Biochemist: How does an antibody grip a site where lysine and arginines crowd around an asparagine, a proline and a tyrosine? The target is a restriction endonuclease type IV Mrr domain-containing protein from a Candidatus Bathyarchaeota archaeon.

Target: MSIRRSRTQPYEKGRGFEYKVKRHLEGVGYTVFRSGGSRGPADLVAIKRDEVLLIQCRLHGYLNPKRRERLRVLAGNLGARAILAYREGRRLTLEVIWGGGGGGGR

Starting antibody Fv: VH: EVQLVESGGGLVQPGGSLRLSCAASGFTLSNHYMTWVRQAPGKGLEWVSYIQPFAEHTYYADSVKGRFTISRDNSKNTLYLQMNSLRAEDTAVYYCARIGVDIDSSAFDVWGQGTLVTVSS VL: DIQMTQSPSSLSASVGDRVTITCQASQDIEDDLNWYQQKPGKAPKLLIYDTDNLHTGVPSRFSGSGSGTDFTFTISSLQPEDIATYYCQQDYDYQGTFGQGTKVEIK

A model of the two together, with the target as the first chain:
């Protein structure tokens, strides 16, 4: 098992941000799972009593068009929300890509 | 026919400004991510900037951040690159390109012919 | 930032030869890799997107493979019209970084 230093490894810098997003969501009451580098459409899955969030973490606020659409479709199929997490200045921002179309139908 | 045509290149002194235009035909520019890519003489391709569809979000390479501004005019179906505080290292052929074919791609699927910008005393 | 390293920087081969170009990303980019062809004096042209999908109208002698950090571009039987510089490009992050290019020539 190797420990990567965040400052010298671009991949580790991205992982550091994933952990910050995870800790934030845990702090507001979600149970959060990381995908662990598998090729799934989400970096994190956050679960609360009545909510499922599918979250992609991108430090600079970019998620390419194909991955935005894949996340949106998966969220729609599952009745989940599709979230892009990024840093804007010093603020963590959670952009809703898809608000759970089934849920919107109340 | 889908087409992109760049214009506005030319010779400019260091510290000067230039605005490039990219006219789109055969598709609605505002429905796509649009990008600028440059290529210095004898060198490889370098991404410069892109703009999201429908949104105001823009992104820039570090080498041009604060000096270049990407924008579009949807009524003219035209993309722009405003280049200020030009430097010799900005000398390149500038291409505009369209990003994405469908949900299957984020590649640059349509390119213009390029316009040459020369920054020289 | 994601760095893209192509190998080789140039090559020379005969018509009919199998040509292989590799591209290595400095981090896992999943399958977010594209290949472009640029002929002298012309704009780049998309050949392959999302690692292994041929763009419309691209001949089947072109192919791509790989995942994660290591990617390969292949021309199964080099033709005279394939003289060009080939670029890989990641679209995983916002910078859309290109490899430095591989110049392919015919002997």
């Amino acid at each position: 098992m190797s420990i990567r230093r965040s400052r010298t490894q671009p991949y580790e810098k991205g992982r550091g941000f994933e952990y910050k997003v995870k800790r934030h969501l845990e702090g507001v009451g979600y149970t959060v799972f990381r995908s662990g580098g598998s090729r799934g459409p989400a970096d994190l899955v956050a679960i609360k009593r009545d909510e499922v969030l599918l979250i992609q973490c991108r430090l600079h606020g970019y998620l390419n068009p194909k991955r935005r659409e894949r996340l949106r479709v998966l969220a729609g199929n599952l009745g989940a929300r599709a979230i892009l997490a990024y840093r804007e200045g010093r603020r963590l921002t959670l952009e809703v890509i898809w608000g759970g179309g089934g849920g919107g139908g109340r | 026919e889908v087409q992109l045509v760049e214009s506005g290149g030319g010779l400019v002194q260091p510290g000067g400004s230039l605005r490039l235009s990219c006219a789109a035909s055969g598709f609605t520019l505002s429905n796509h991510y649009m990008t600028w890519v440059r290529q210095a003489p004898g060198k490889g391709l370098e991404w410069v900037s892109y703009i999201q569809p429908f949104a105001e979000h823009t992104y820039y390479a570090d080498s041009v951040k604060g000096r270049f501004t990407i924008s579009r005019d949807n009524s003219k179906n035209t993309l722009y690159l405003q280049m200020n505080s030009l430097r010799a290292e900005d000398t390149a052929v500038y291409y505009c390109a369209r990003i994405g074919v469908d949900i299957d791609s984020s590649a640059f699927d349509v390119w213009g012919q390029g316009t040459l910008v020369t920054v020289s005393s | 930032d994601i760095q893209m390293t192509q190998s080789p920087s140039s090559l020379s081969a005969s018509v009919g030869d199998r040509v292989t170009i590799t591209c290595q990303a400095s981090q896992d980019i999943e399958d977010d890799l594209n290949w472009y062809q640029q002929k002298p004096g012309k704009a780049p042209k998309l050949l392959i997107y999302d690692t292994d999908n041929l763009h419309t109208g691209v001949p089947s002698r072109f192919s791509g493979s790989g995942s994660g950090t290591d990617f390969t571009f292949t021309i199964s039987s080099l033709q005279p019209e394939d003289i060009a510089t080939y670029y890989c490009q990641q679209d995983y992050d916002y910078q859309g970084t290109f490899g430095q290019g591989t110049k392919v020539e015919i002997k």

Structural biologist: It has to satisfy charged and polar groups while covering the rings between them. Every structure and binding outcome here is computed by a prediction model, not measured. Numbering is sequential along each chain; antibody residues are marked heavy or light, and the rest are the target's.

Biochemist: Light Asp50 lies against Lys66 and forms salt bridges with it and Arg70. What does light D50Y do?

Structural biologist: Predicted affinity is about level, so the start remains the running best. The tyrosine rests on both residues and hydrogen-bonds to Arg70, perhaps compensating for the lost charge.

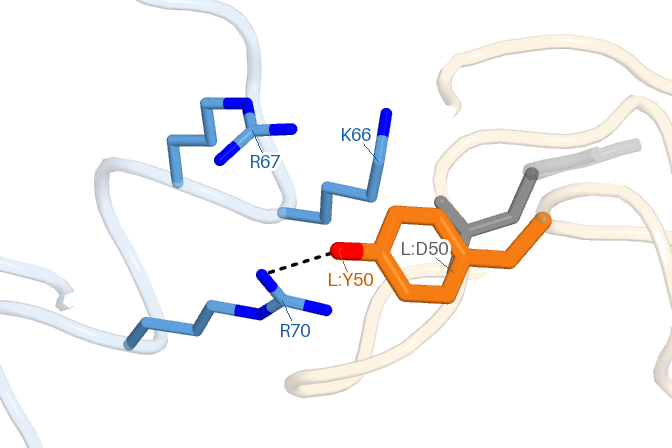
Light D50Y near Lys66, Arg67 and Arg70, with the old side chain gray, the new one orange and target residues blue. Dashes in these pictures mark polar contacts in a single prediction; a bond that most other predictions lack is treated as absent in the text.

Biochemist: Heavy Tyr50 rests on Tyr62, which light Asp93 grazes. Light Asp32 hydrogen-bonds to Asn64 and pairs with Lys66 and Arg67. What about heavy Y50F with light D32S and D93S?

Structural biologist: That variant comes out behind in the prediction and is dropped. It has no reliably modelled binding arrangement, so contacts cannot explain why.

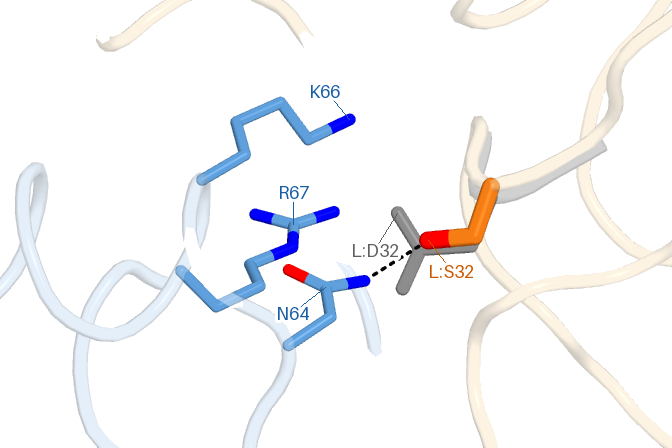
Light D32S beside target Asn64, Lys66 and Arg67.

Biochemist: Heavy Ser105 only brushes Lys66. How does heavy S105N fare?

Structural biologist: Predicted affinity increases, making this the running best. The asparagine also just brushes Lys66, but heavy Ile99 now meets Pro65, and salt bridges join heavy Asp104 to Arg70 and light Asp28 to Arg39. The benefit may be indirect, through loop positioning.

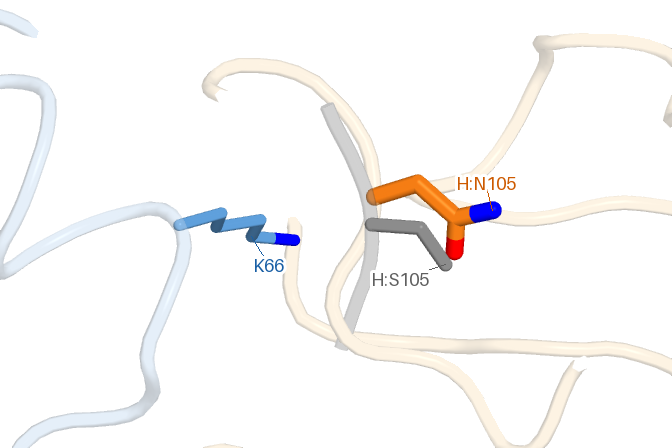
Heavy S105N beside target Lys66.

Biochemist: Heavy Ile103 lies against Glu69 and Arg70, its backbone hydrogen-bonding to Arg70. And heavy I103V?

Structural biologist: Predicted affinity hardly moves, so isoleucine stays. Valine keeps those contacts, which may explain the tie, although heavy Ile99 loses its packing against Pro65, as does heavy Ser106 against Asn64.

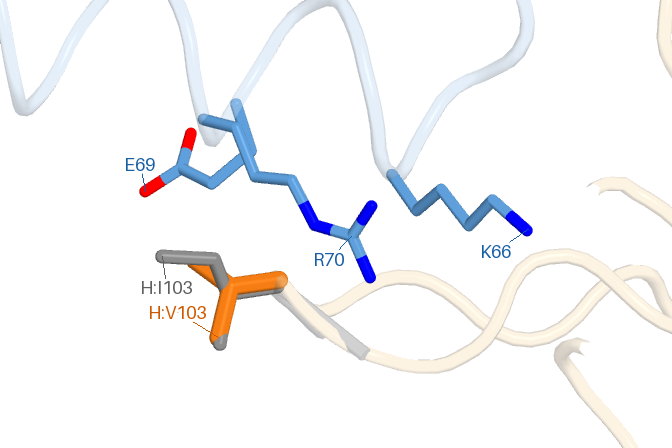
Heavy I103V with target Lys66, Glu69 and Arg70.

Biochemist: What about heavy Y50F alone, where the tyrosine meets Tyr62?

Structural biologist: The prediction is about even, and the running best stands. Phenylalanine covers Tyr62 too, suggesting the hydroxyl adds little.

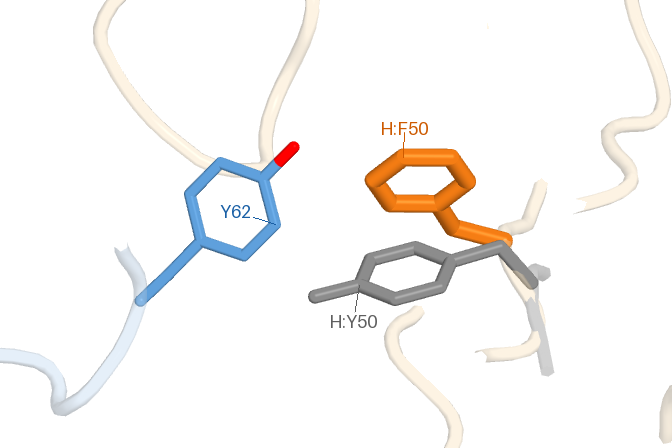
Heavy Y50F beside target Tyr62.

Biochemist: Heavy Asp104 has that salt bridge to Arg70. What happens with heavy D104N?

Structural biologist: It comes out ahead in the prediction and is carried forward. The neutral amide hydrogen-bonds to Arg70. With light Asp50 already pairing with that arginine, another negative charge may not repay the cost of shedding its water.

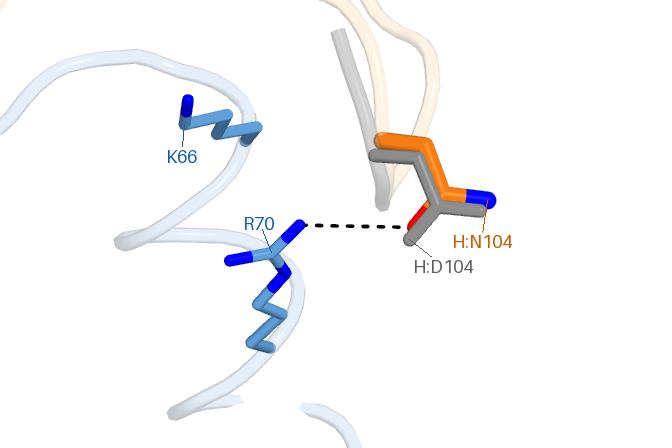
Heavy D104N near target Lys66 and Arg70.

Biochemist: Heavy His57 has no consistent partner on the target. What does heavy H57K give?

Structural biologist: Essentially unchanged predicted affinity, so histidine remains. The lysine only skims Gly61 and Glu88, apparently too lightly to matter.

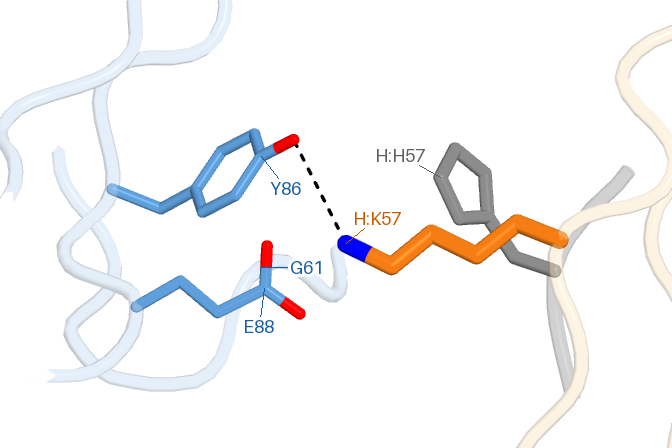
Heavy H57K with target Gly61, Tyr86 and Glu88.

Biochemist: Back to light Asp50, paired with Lys66 and Arg70. How about light D50V?

Structural biologist: Predicted affinity decreases, and aspartate stays. Valine touches Lys66 but forms neither salt bridge. Heavy Asn104 also loses its bond to Arg70, and light Glu30 its packing against Arg67. Since tyrosine is tolerated here, a polar link to Arg70 may matter more than charge itself.

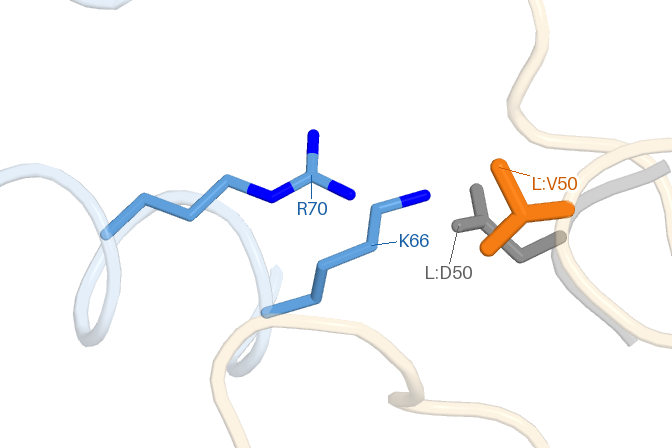
Light D50V near target Lys66 and Arg70.

Biochemist: Light Gly96 makes no lasting target contact. What follows from light G96H?

Structural biologist: This variant comes out ahead in the prediction and becomes the running best. Histidine lies against Tyr62 and hydrogen-bonds to it, while light Asp91 gains a hydrogen bond to Asn64. The polar ring probably fills space that glycine leaves empty.

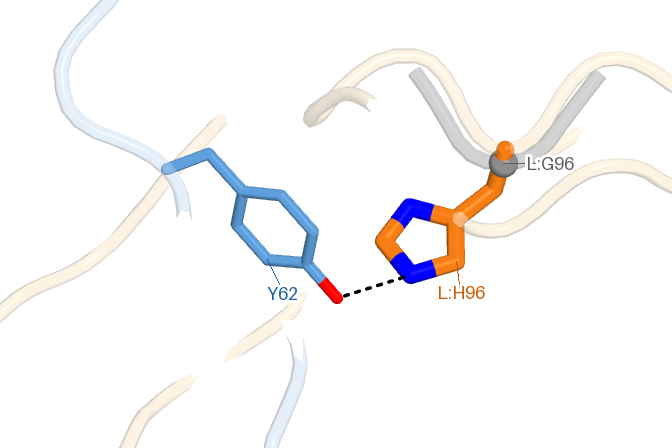
Light G96H beside target Tyr62.

Biochemist: Heavy Asn104 hydrogen-bonds to Arg70. What about heavy N104I?

Structural biologist: Predicted affinity decreases, so asparagine is kept. Isoleucine merely grazes Lys66 and Arg70, and its side chain cannot hydrogen-bond. That loss seems to outweigh a new contact between heavy Tyr59 and Tyr62.

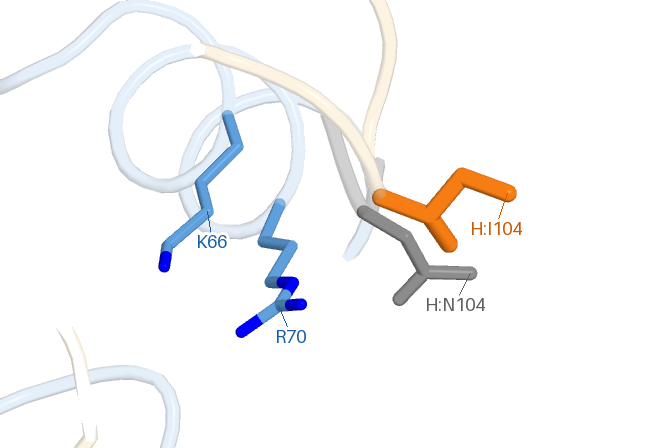
Heavy N104I near target Lys66 and Arg70.

Biochemist: Heavy Tyr33 rests on Pro65, heavy Ala55 has no regular contact, and heavy His57 now brushes Glu95. How do heavy Y33H, A55G and H57K do together?

Structural biologist: Predicted affinity increases, and all three join the running best. Heavy His33 still covers Pro65, while heavy Gly55 finds no partner. Heavy Lys57 hydrogen-bonds to the Gly61 backbone and forms a salt bridge with Glu95, though it approaches the like-charged Arg68. Heavy Tyr59 also settles against Tyr62. Lysine alone makes little difference in the earlier background, so its surroundings may now position it better, but no single replacement can take the credit.

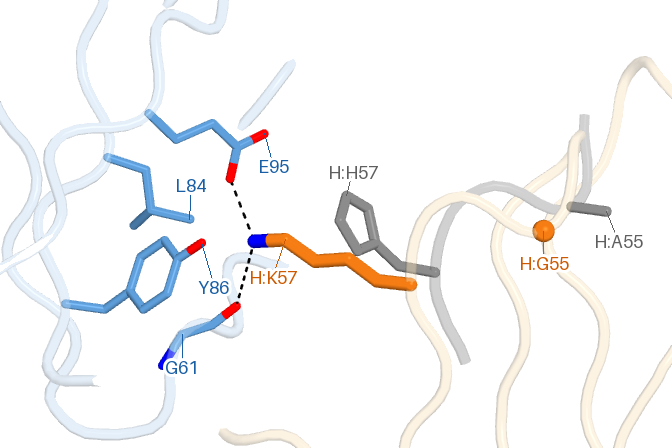
Heavy H57K and A55G with target Gly61, Leu84, Tyr86 and Glu95.

Biochemist: Heavy Ser106 nestles against Asn64, Pro65 and Lys66, hydrogen-bonding to the Lys66 backbone. Heavy Asn105 grazes Lys66, and light Asp93 grazes Tyr62. What about heavy N105E and S106I with light D93F?

Structural biologist: The combination comes out behind in the prediction and is set aside. Heavy Ile106 touches Pro65 and Lys66 without the hydrogen bond, heavy Glu105 has no stable partner, and light Phe93 only skims Tyr62. Arg70 loses its polar links to heavy Ile103, heavy Asn104 and light Asp50. The broken network is a plausible cause, though the replacements cannot be separated.

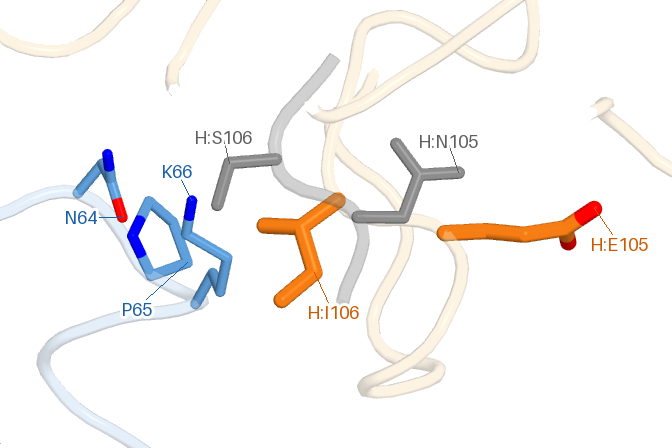
Heavy S106I and N105E near target Asn64, Pro65 and Lys66.

Biochemist: Heavy Ile99 now sits at the edge of Pro65. And heavy I99E?

Structural biologist: Predicted affinity decreases, so isoleucine remains. Glutamate actually makes fuller contact with Pro65, so contacts don't explain the result. Burying an unpaired charge might.

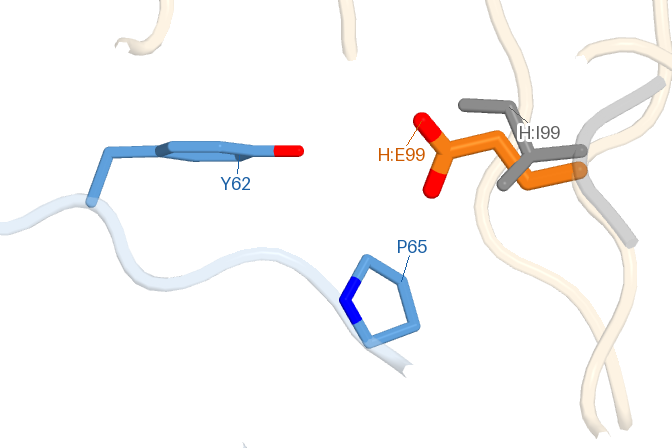
Heavy I99E with target Tyr62 and Pro65.

Biochemist: Light Asp32 bonds to Asn64, pairs with Lys66 and Arg67, and lies against the latter. What does light D32S do alone?

Structural biologist: It comes out behind in the prediction, leaving aspartate in place. Serine hydrogen-bonds to Asn64 and Lys66, but both salt bridges vanish, and heavy Ile103 leaves Glu69. Negative charge appears valuable between these adjacent basic residues.

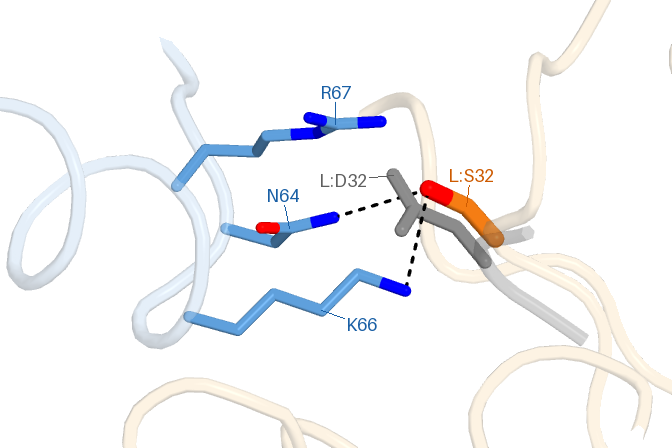
Light D32S with target Asn64, Lys66 and Arg67.

Biochemist: Heavy Asp102 brushes Lys66, heavy Asn104 bonds to Arg70, and heavy Ser106 fits against Asn64 through Lys66. What about heavy D102R, N104R and S106D?

Structural biologist: Predicted affinity decreases sharply, and none is kept. Heavy Asp106 preserves serine's contacts, but heavy Arg102 only skims Pro65 and Lys66, and heavy Arg104 has no settled contact. Arg70 also loses its hold on heavy Ile103 and its salt bridge to light Asp50. This basic helix may repel the arginines, although the new aspartate could contribute too.

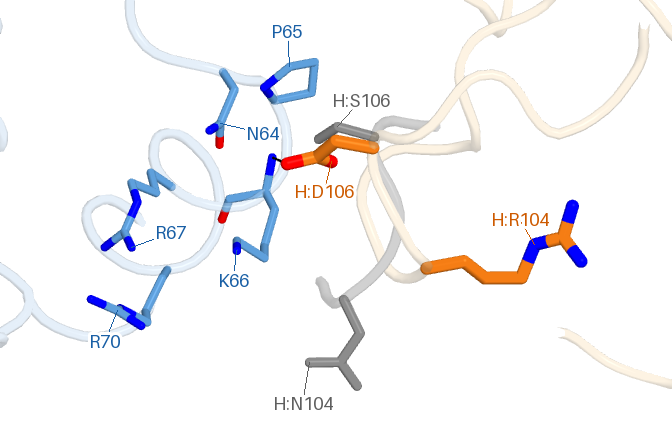
Heavy S106D and N104R near target Asn64, Pro65, Lys66, Arg67 and Arg70.

Biochemist: Light Asp50 pairs with Lys66 and Arg70, light Asp93 grazes Tyr62, and light His96 bonds to that tyrosine. How do light D50E, D93N and H96K fare?

Structural biologist: They come out far behind in the prediction and are discarded. Each new residue keeps its predecessor's contacts, so those explain little. Light Asp91 trades a hydrogen bond to Asn64 for one to Tyr62 while leaning on Asn64, and heavy Ser106 and light Glu30 lose some packing. The arrangement around Asn64 may be disturbed, but no individual replacement can be blamed.

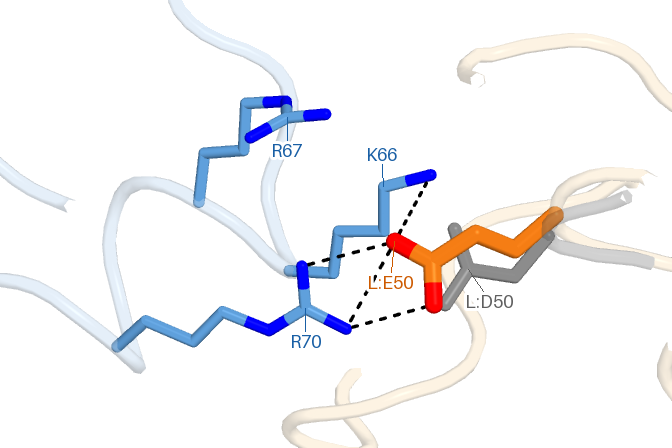
Light D50E near target Lys66, Arg67 and Arg70.

Biochemist: Which design is best overall?

Structural biologist: The one carrying heavy Y33H, A55G, H57K, D104N and S105N with light G96H. It comes out far ahead of the start in the prediction, with moderate confidence in its modelled interface.

Its sequence: VH: EVQLVESGGGLVQPGGSLRLSCAASGFTLSNHHMTWVRQAPGKGLEWVSYIQPFGEKTYYADSVKGRFTISRDNSKNTLYLQMNSLRAEDTAVYYCARIGVDINNSAFDVWGQGTLVTVSS VL: DIQMTQSPSSLSASVGDRVTITCQASQDIEDDLNWYQQKPGKAPKLLIYDTDNLHTGVPSRFSGSGSGTDFTFTISSLQPEDIATYYCQQDYDYQHTFGQGTKVEIK

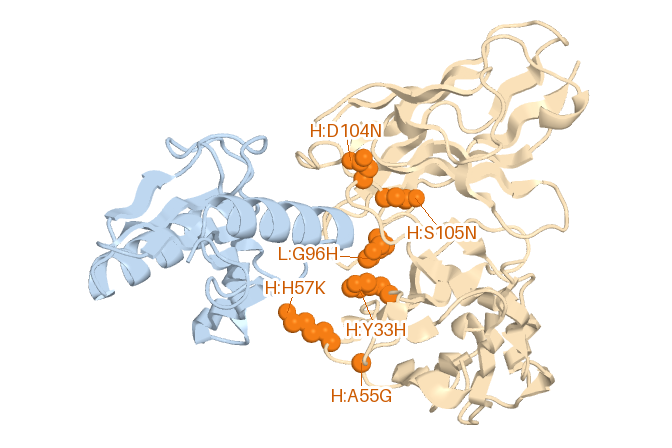
The whole final complex, with the target pale blue, the antibody pale orange and side chains that differ from the start as orange spheres.

Biochemist: So what does this target want from a binder?

Structural biologist: The predictions favor acidic light-chain residues facing the basic helix: light Asp32 at Lys66 and Arg67, supported by light Glu30 and light Asp91, and an acid or other hydrogen-bonding partner for Arg70 at light 50. They favor a neutral amide at heavy 104, a branched hydrophobic residue at heavy 103, and a small polar one at heavy 106 reaching the Lys66 backbone.

Around Tyr62 they favor rings: light His96, light Tyr94, heavy Tyr59 and either tyrosine or phenylalanine at heavy 50. Another ring at heavy 33 covers Pro65, and heavy Lys57 reaches Gly61 and Glu95, though its benefit appears only in combination.

They disfavor purely aliphatic side chains at light 50 or heavy 104, serine at light 32 and glutamate at heavy 99. On the less certain evidence of combined replacements, they also discourage adding arginines beside the basic helix or disturbing the hydrogen bonds around Asn64 and Arg70.